# Editing a nanobody against a Lactobacillales FMN reductase-like protein

The target is an NADPH-dependent FMN reductase-like domain-containing protein from Lactobacillales.

Target sequence: MKIAGIVGSLNSHSISRKVLMESKKYFSEDVELSEIEYSDLPLFNVDKEFPRPKSIERIMSEINASDGIVIVMPEYNLSMPGVLKNLLDWVSRPTVQGAPKPILDKPILVITTSAGVSGGMVPQEQIRSVLNYLGAHVLSQPRISFANIYNKLDGNGNLAFDETSATFYDATVKAFEVFVERFHK

Starting nanobody, numbered sequentially along the chain: QVQLVESGGGSVQAGGSLRLSCVASGDTLNIEMIGWFRQAPGKEREGVAALLVGVDFPYYADSVKGRFTVSLDNAKNTVYLQMNSLKPEDTALYYCAAYKLYVSDGGYGDGKYYWGQGTQVTVSA

Structure prediction before any mutation:
Amino acid sequence: MKIAGIVGSLNSHSISRKVLMESKKYFSEDVELSEIEYSDLPLFNVDKEFPRPKSIERIMSEINASDGIVIVMPEYNLSMPGVLKNLLDWVSRPTVQGAPKPILDKPILVITTSAGVSGGMVPQEQIRSVLNYLGAHVLSQPRISFANIYNKLDGNGNLAFDETSATFYDATVKAFEVFVERFHK
Amino acid sequence: QVQLVESGGGSVQAGGSLRLSCVASGDTLNIEMIGWFRQAPGKEREGVAALLVGVDFPYYADSVKGRFTVSLDNAKNTVYLQMNSLKPEDTALYYCAAYKLYVSDGGYGDGKYYWGQGTQVTVSA
């Protein structure tokens, strides 16, 4: 089973990336988790959609090769980050030659984080609406989020979930593995 | 506020069984997950089992797989932990915790987890 990770913030010390990497502890040993890099993706502009940038060709190939996707994003201004929305705008476009959109029918786990108390509950619902429109299959429950995320870092800036967060995250990842299997027969 | 009350703890010999209950009351709408945790004297608290309430999906720690069963009462707001083939290593104070995405009592963030007071399980050799 191959799982692609998409991190909604591009900064080098992204907490969302640390949350994504934490999931490696909970996935079965035969699951390969790899992050899709997309910092080289230009802003979407219909006037510049063609010729297609090499960056989007790579990203679409990585999505197409995956059995499922985990998206981890912070809450930016009660919303998903602009860089993540830009990625979704690109992967929504039909390919040249009428190839299937890679996001169509993909099983997806959505995870949100926030610095404050919300845990990203508003962007959680917003991104689910977008992904549903694009024909992806988002794990409907649980809707997992991590509020006050800076309080979950140790003194070295590493993610250090308490047992409560770890247990519920593990349970979510296990549910996601079962969900992904429903689409690969 | 969500209030969680555990019950069903007690003393039992190794190989015996106990059934723990977690009754949730108050603002119980949109509880996403309920989990069972335990803490033995001098040890760190550990996760034991969880139930993803909306889809009735059970999760178990490796140490209890095949021996413990988590379930939801259809009369609602009660989650059970059936503990079979108990071992002395299962001796601990057992806690119930609930996770909600939305809170209606003005709290957010880490206030998304609600805890019971715990029930003692003692397994003698």

However plausible they seem, all structures and binding effects here are predicted, not measured.

## The CDR3 loop

The first mutant carries Y108F, and its predicted affinity goes down. The edit removes a hydroxyl from CDR3 and keeps the ring. Neither version can be placed reliably on the target, so contacts offer no explanation.

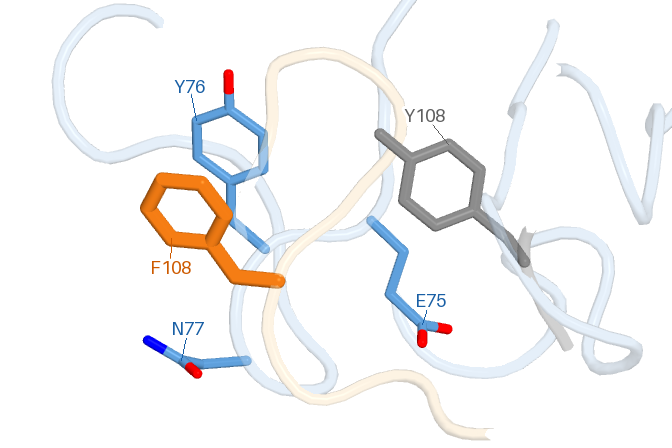
Y108F near target E75, Y76 and N77, with the old side chain in gray, the new one in orange and target residues in blue. Each close-up shows one of several predicted models, with close polar atoms joined by dashes; only those that persist from model to model count as bonds in the text.

With D110G, the modelled interaction with the target suffers. Glycine removes a negative charge and may loosen the loop, but the binding mode is still unresolved.

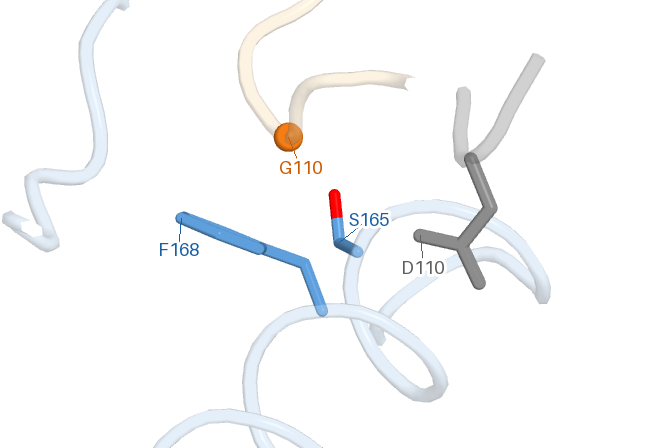
D110G with target S165 and F168.

Together, Y59M, G109P and Y113D are predicted to weaken binding. Two aromatic rings disappear and proline constrains CDR3. Without a trustworthy pose, the cause stays open.

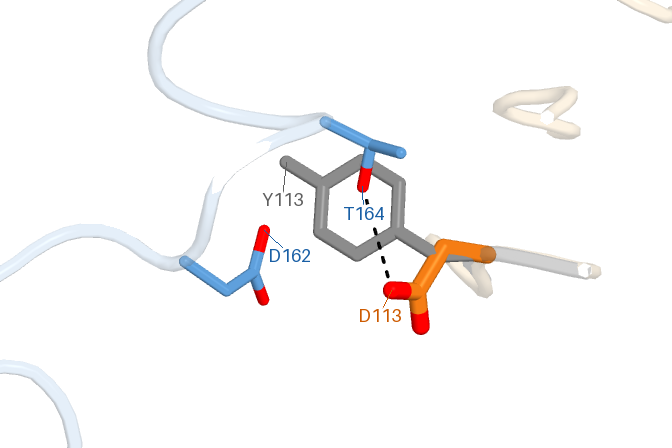
Y113D with target D162 and T164.

The mutant with L101Y, Y108Q and Y113L is expected to associate less readily than the parent sequence, which is still the starting design. Redistributing the aromatic side chains of CDR3 again yields no dependable placement.

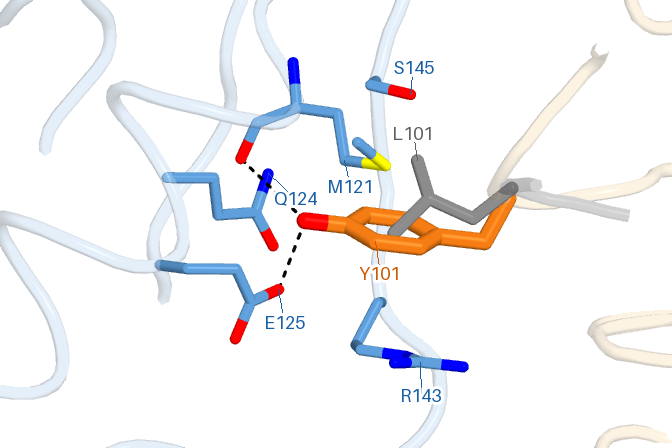
L101Y with target M121, E125 and R143.

For G109L alone, predicted affinity rises sharply, and this mutant becomes the parent sequence. The nanobody now adopts a defined pose, yet L109 only grazes target M121, too little to explain the gain. Replacing a flexible glycine may favor a CDR3 shape that fits the target.

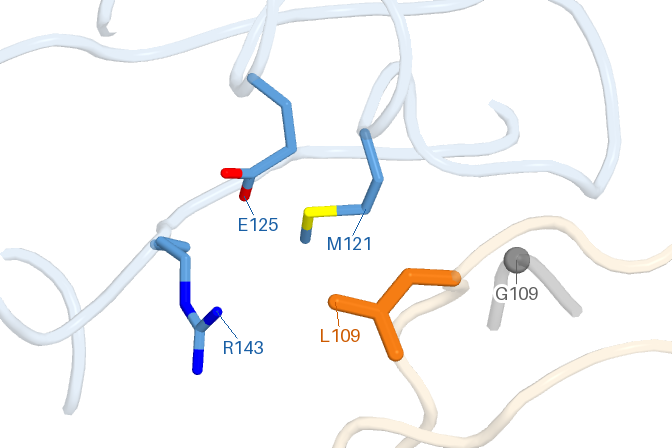
G109L with target M121, E125 and R143.

## CDR2 and the target helix

With F57R, Y59F and D110S, the modelled interaction suffers badly and the pose becomes uncertain. In the parent sequence, F57 lies against K174, A175 and V178 of a target helix. Binder Y59 covers T167, D170 and A171 on that helix and hydrogen-bonds to D170, while binder D110 hydrogen-bonds to target S118. Losing the ring at 57 or either bond could be responsible.

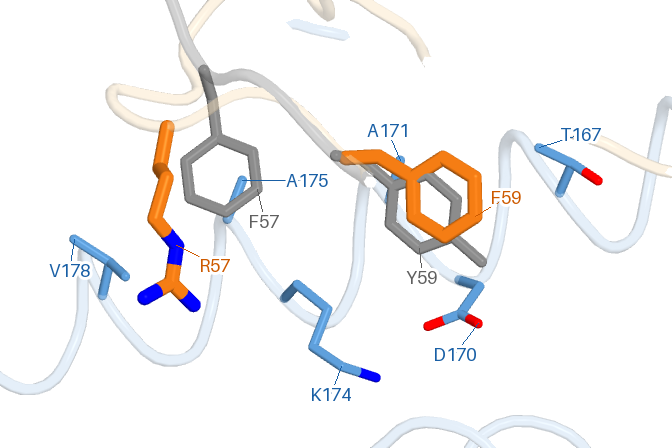
Y59F and F57R with target D170, A171, K174 and V178.

Y59G, L109E and G111L are predicted to weaken binding greatly, leaving no reliable pose. Glycine gives up the whole tyrosine contact with the helix, while the other edits put charge and bulk near the nonpolar target M121. Their effects cannot be separated.

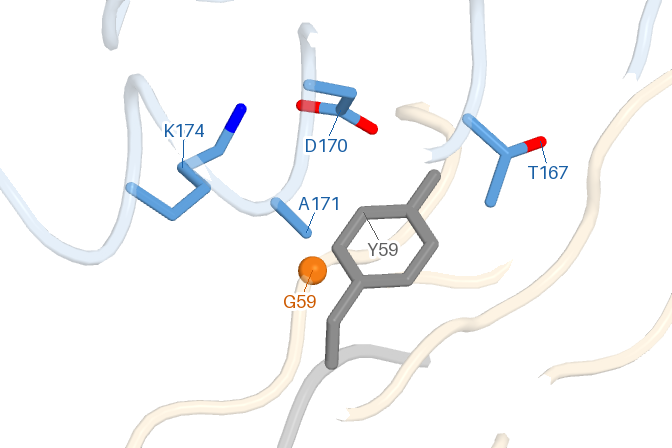
Y59G with target T167, D170, A171 and K174.

## CDR1 beside target F168

The G35L mutant is expected to associate far less readily than the parent sequence. Binder G35 only brushes target F168, and with leucine there the nanobody has no settled placement. A branched side chain may fit this spot poorly.

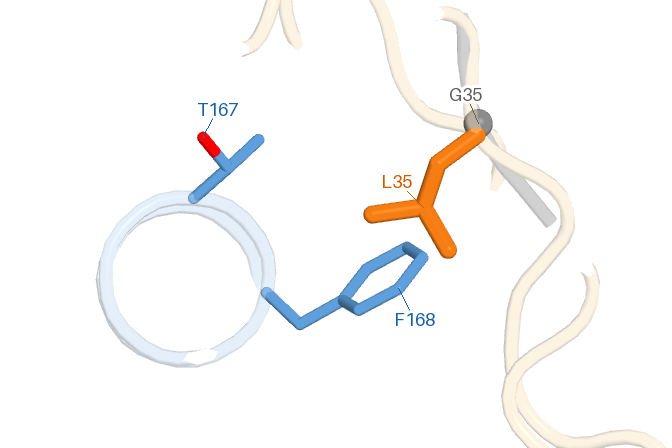
G35L with target T167 and F168.

For G35R, predicted affinity stays about level, and the edit is not kept. Arginine forms a salt bridge to target E163 and rests against T167. The pose shifts: binder E32 and L52 gain contact with target F168, but E32 loses its packing against target Q141 and P142 and its hydrogen bond to the R143 backbone. These gains and losses seem to cancel, and size alone cannot explain the leucine result.

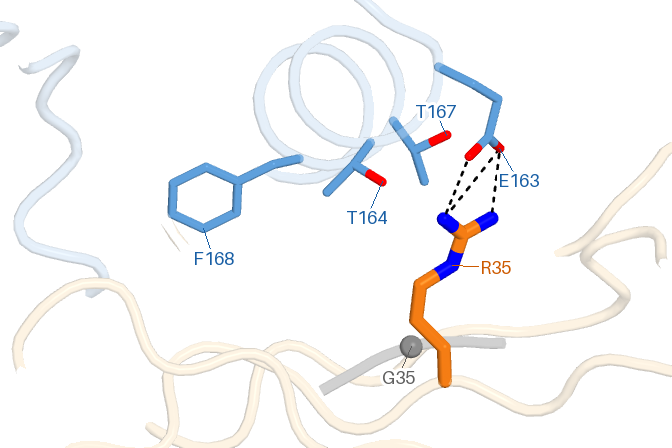
G35R with target E163, T164, T167 and F168.

## Around target Q141 to R143 and M121

With L52E, Y108S and Y113Q, the computed interaction suffers heavily and the pose is no longer clear. In the parent sequence, L52 touches target P142 and A171, Y108 meets target V122, and Y113 covers target T164 and F168. Polar replacements probably suit these largely nonpolar patches poorly.

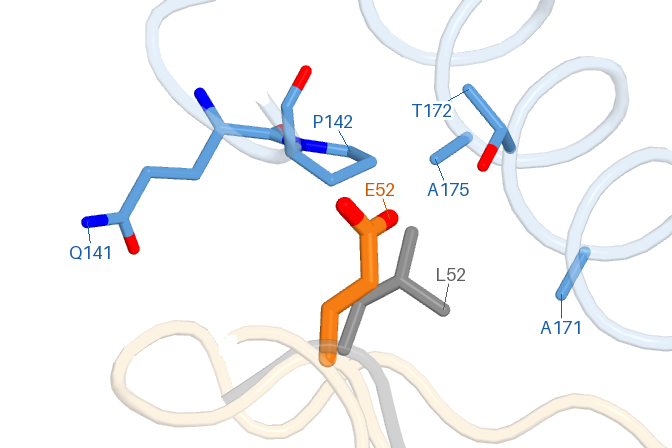
L52E with target Q141, P142 and A171.

E32D, L101I and L109F are predicted to weaken binding severely, with no dependable pose. Binder E32 makes both a salt bridge to target R143 and a hydrogen bond to its backbone, which the shorter aspartate may not reach. The other edits reshape side chains beside target M121 and could also contribute.

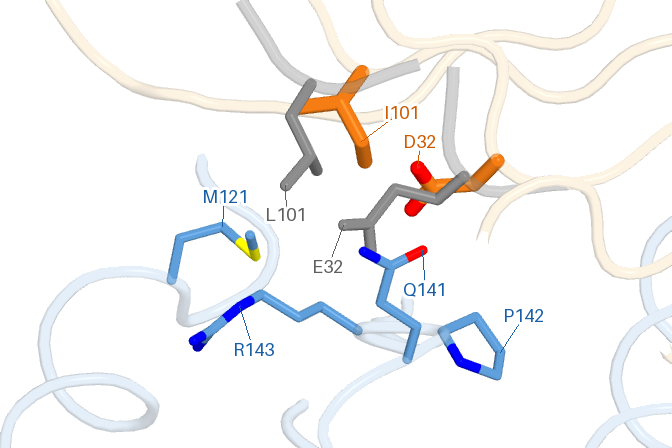
E32D and L101I with target M121, Q141, P142 and R143.

The mutant with G35T, V55L and Y113I is expected to associate much less readily than the parent sequence, and its placement is unresolved. It adds a branched residue near target F168, enlarges one that skims target L139 to Q141, and removes the ring over target T164 and F168. Position 35 is a suspect, given G35L, but is not isolated here.

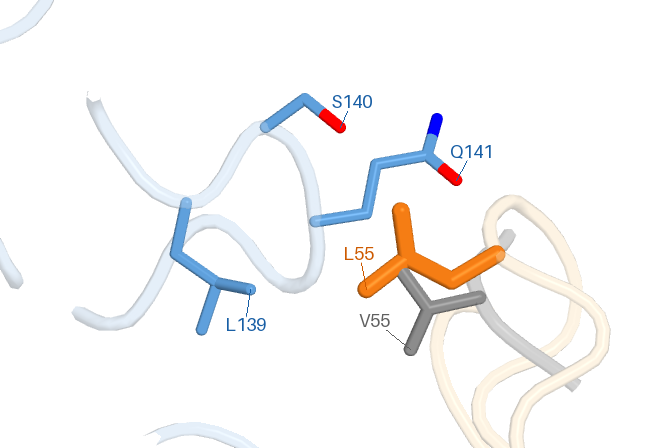
V55L with target L139, S140 and Q141.

For I34V, L52I and Y99L, predicted affinity falls steeply and the pose becomes unreliable. The first two edits are conservative changes near target F168 and P142. Y99L removes a hydrogen bond to the backbone of target R143, a plausible but unproven cause.

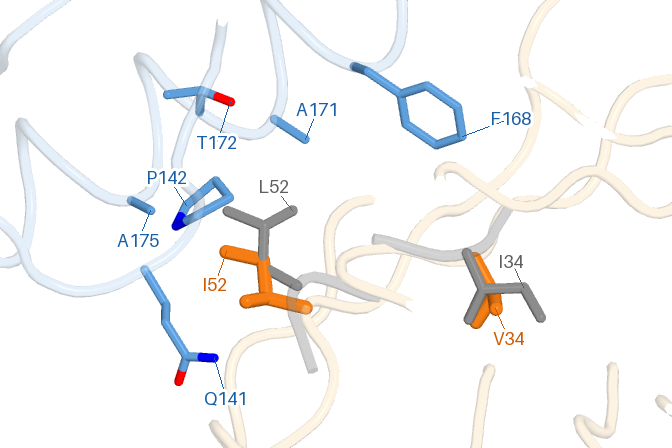
L52I and I34V with target P142, F168 and A171.

With L52I, Y108R and G111Q, the modelled interaction benefits greatly, and all three edits enter the parent sequence. Binder I52 keeps target P142 and trades A171 for Q141. Binder R108 retains target V122 and adds contact with L78, a salt bridge to E75 and a hydrogen bond to S118. Binder Q111 lies against target M121 and hydrogen-bonds to the V117 backbone.

Long side chains with polar tips can pack and bond at once, which may suit this mixed surface, though no single edit can take the credit. L52I also appears in the preceding mutant, so its effect evidently depends on, or is outweighed by, the edits beside it.

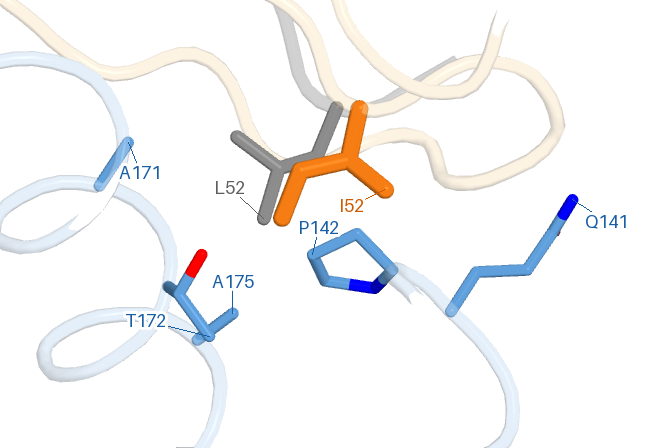
L52I with target Q141, P142 and A171.

## Around target T164 and S118

G54Q, L101V and Y113V are predicted to strengthen binding, and they are carried forward. Binder Q54 rests against target Q141, which glycine hardly reaches, and V101 keeps target M121 and R143. Binder V113 retains target T164 but gives up F168.

Elsewhere, framework R45 gains a salt bridge to target E163, while binder Q111 loses its bond to target V117, and binder M33 and Y99 lose their packing against target I144. A smaller residue at 113 may let the framework approach the helix, but that edit is not tested alone.

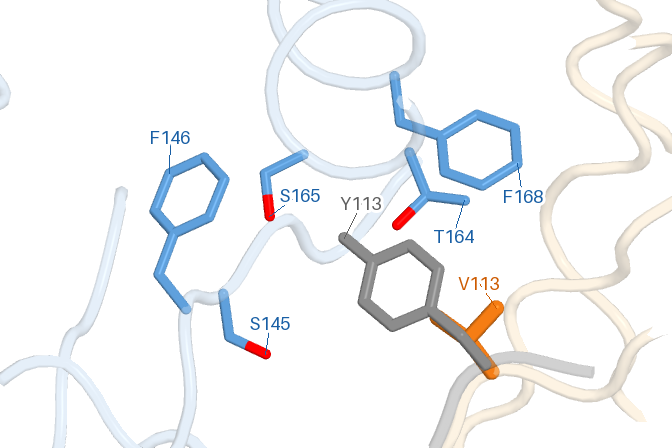
Y113V with target T164, S165 and F168.

The mutant with I34V, G106S and D110I is expected to associate about as readily as the parent sequence and is not kept. Binder V34 still only brushes target F168, position 106 makes no lasting contact, and position 110 trades target S118 for V117. Binder Q111 gains hydrogen bonds to the target backbone at V117 and A147, perhaps offset by packing lost at target M121, E125 and R143.

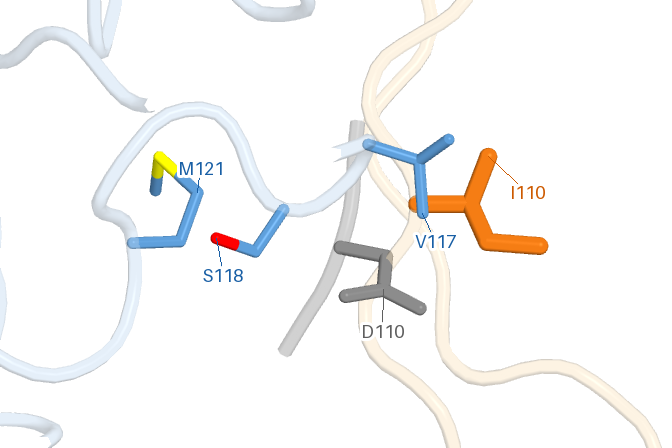
D110I with target V117, S118 and M121.

## The whole interface

The best design carries L52I, G54Q, L101V, Y108R, G109L, G111Q and Y113V. Its interface is modelled with confidence, and it is predicted to bind far better than the start.

Final sequence: QVQLVESGGGSVQAGGSLRLSCVASGDTLNIEMIGWFRQAPGKEREGVAALIVQVDFPYYADSVKGRFTVSLDNAKNTVYLQMNSLKPEDTALYYCAAYKVYVSDGGRLDQKVYWGQGTQVTVSA

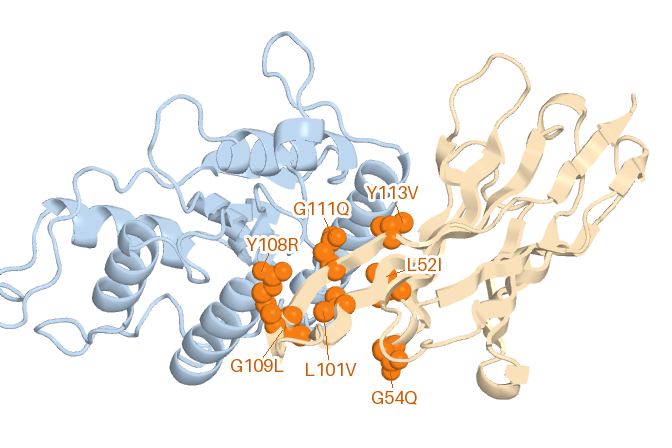
The final complex, with the target in pale blue, the binder in pale orange and side chains that differ from the start as orange spheres.

The predictions favor aromatic coverage of the target helix from E163 to V178, supplied by binder F37, F57, Y59 and W115, with binder R45 pairing with target E163. Along the target loop from Q141 to S145, they favor packing from binder I52, Q54 and V55, a glutamate at 32 that reaches target R143, and a tyrosine at 99 that bonds to the backbone.

Near target M121 and V122, they favor aliphatic residues at binder 101 and 109 and long, polar-tipped ones at 108 and 111. In the final model, binder R108 keeps only its packing against target V122, while Q111 hydrogen-bonds to target S145. Leucine at 109 is the only gain shown by a single edit, and valine suffices at 113.

The predictions argue against leucine at binder 35. Less certainly, because the edits come in groups, they also argue against acidic residues at 52 or 109, shortening E32, and removing the rings at 57, 59 or 99.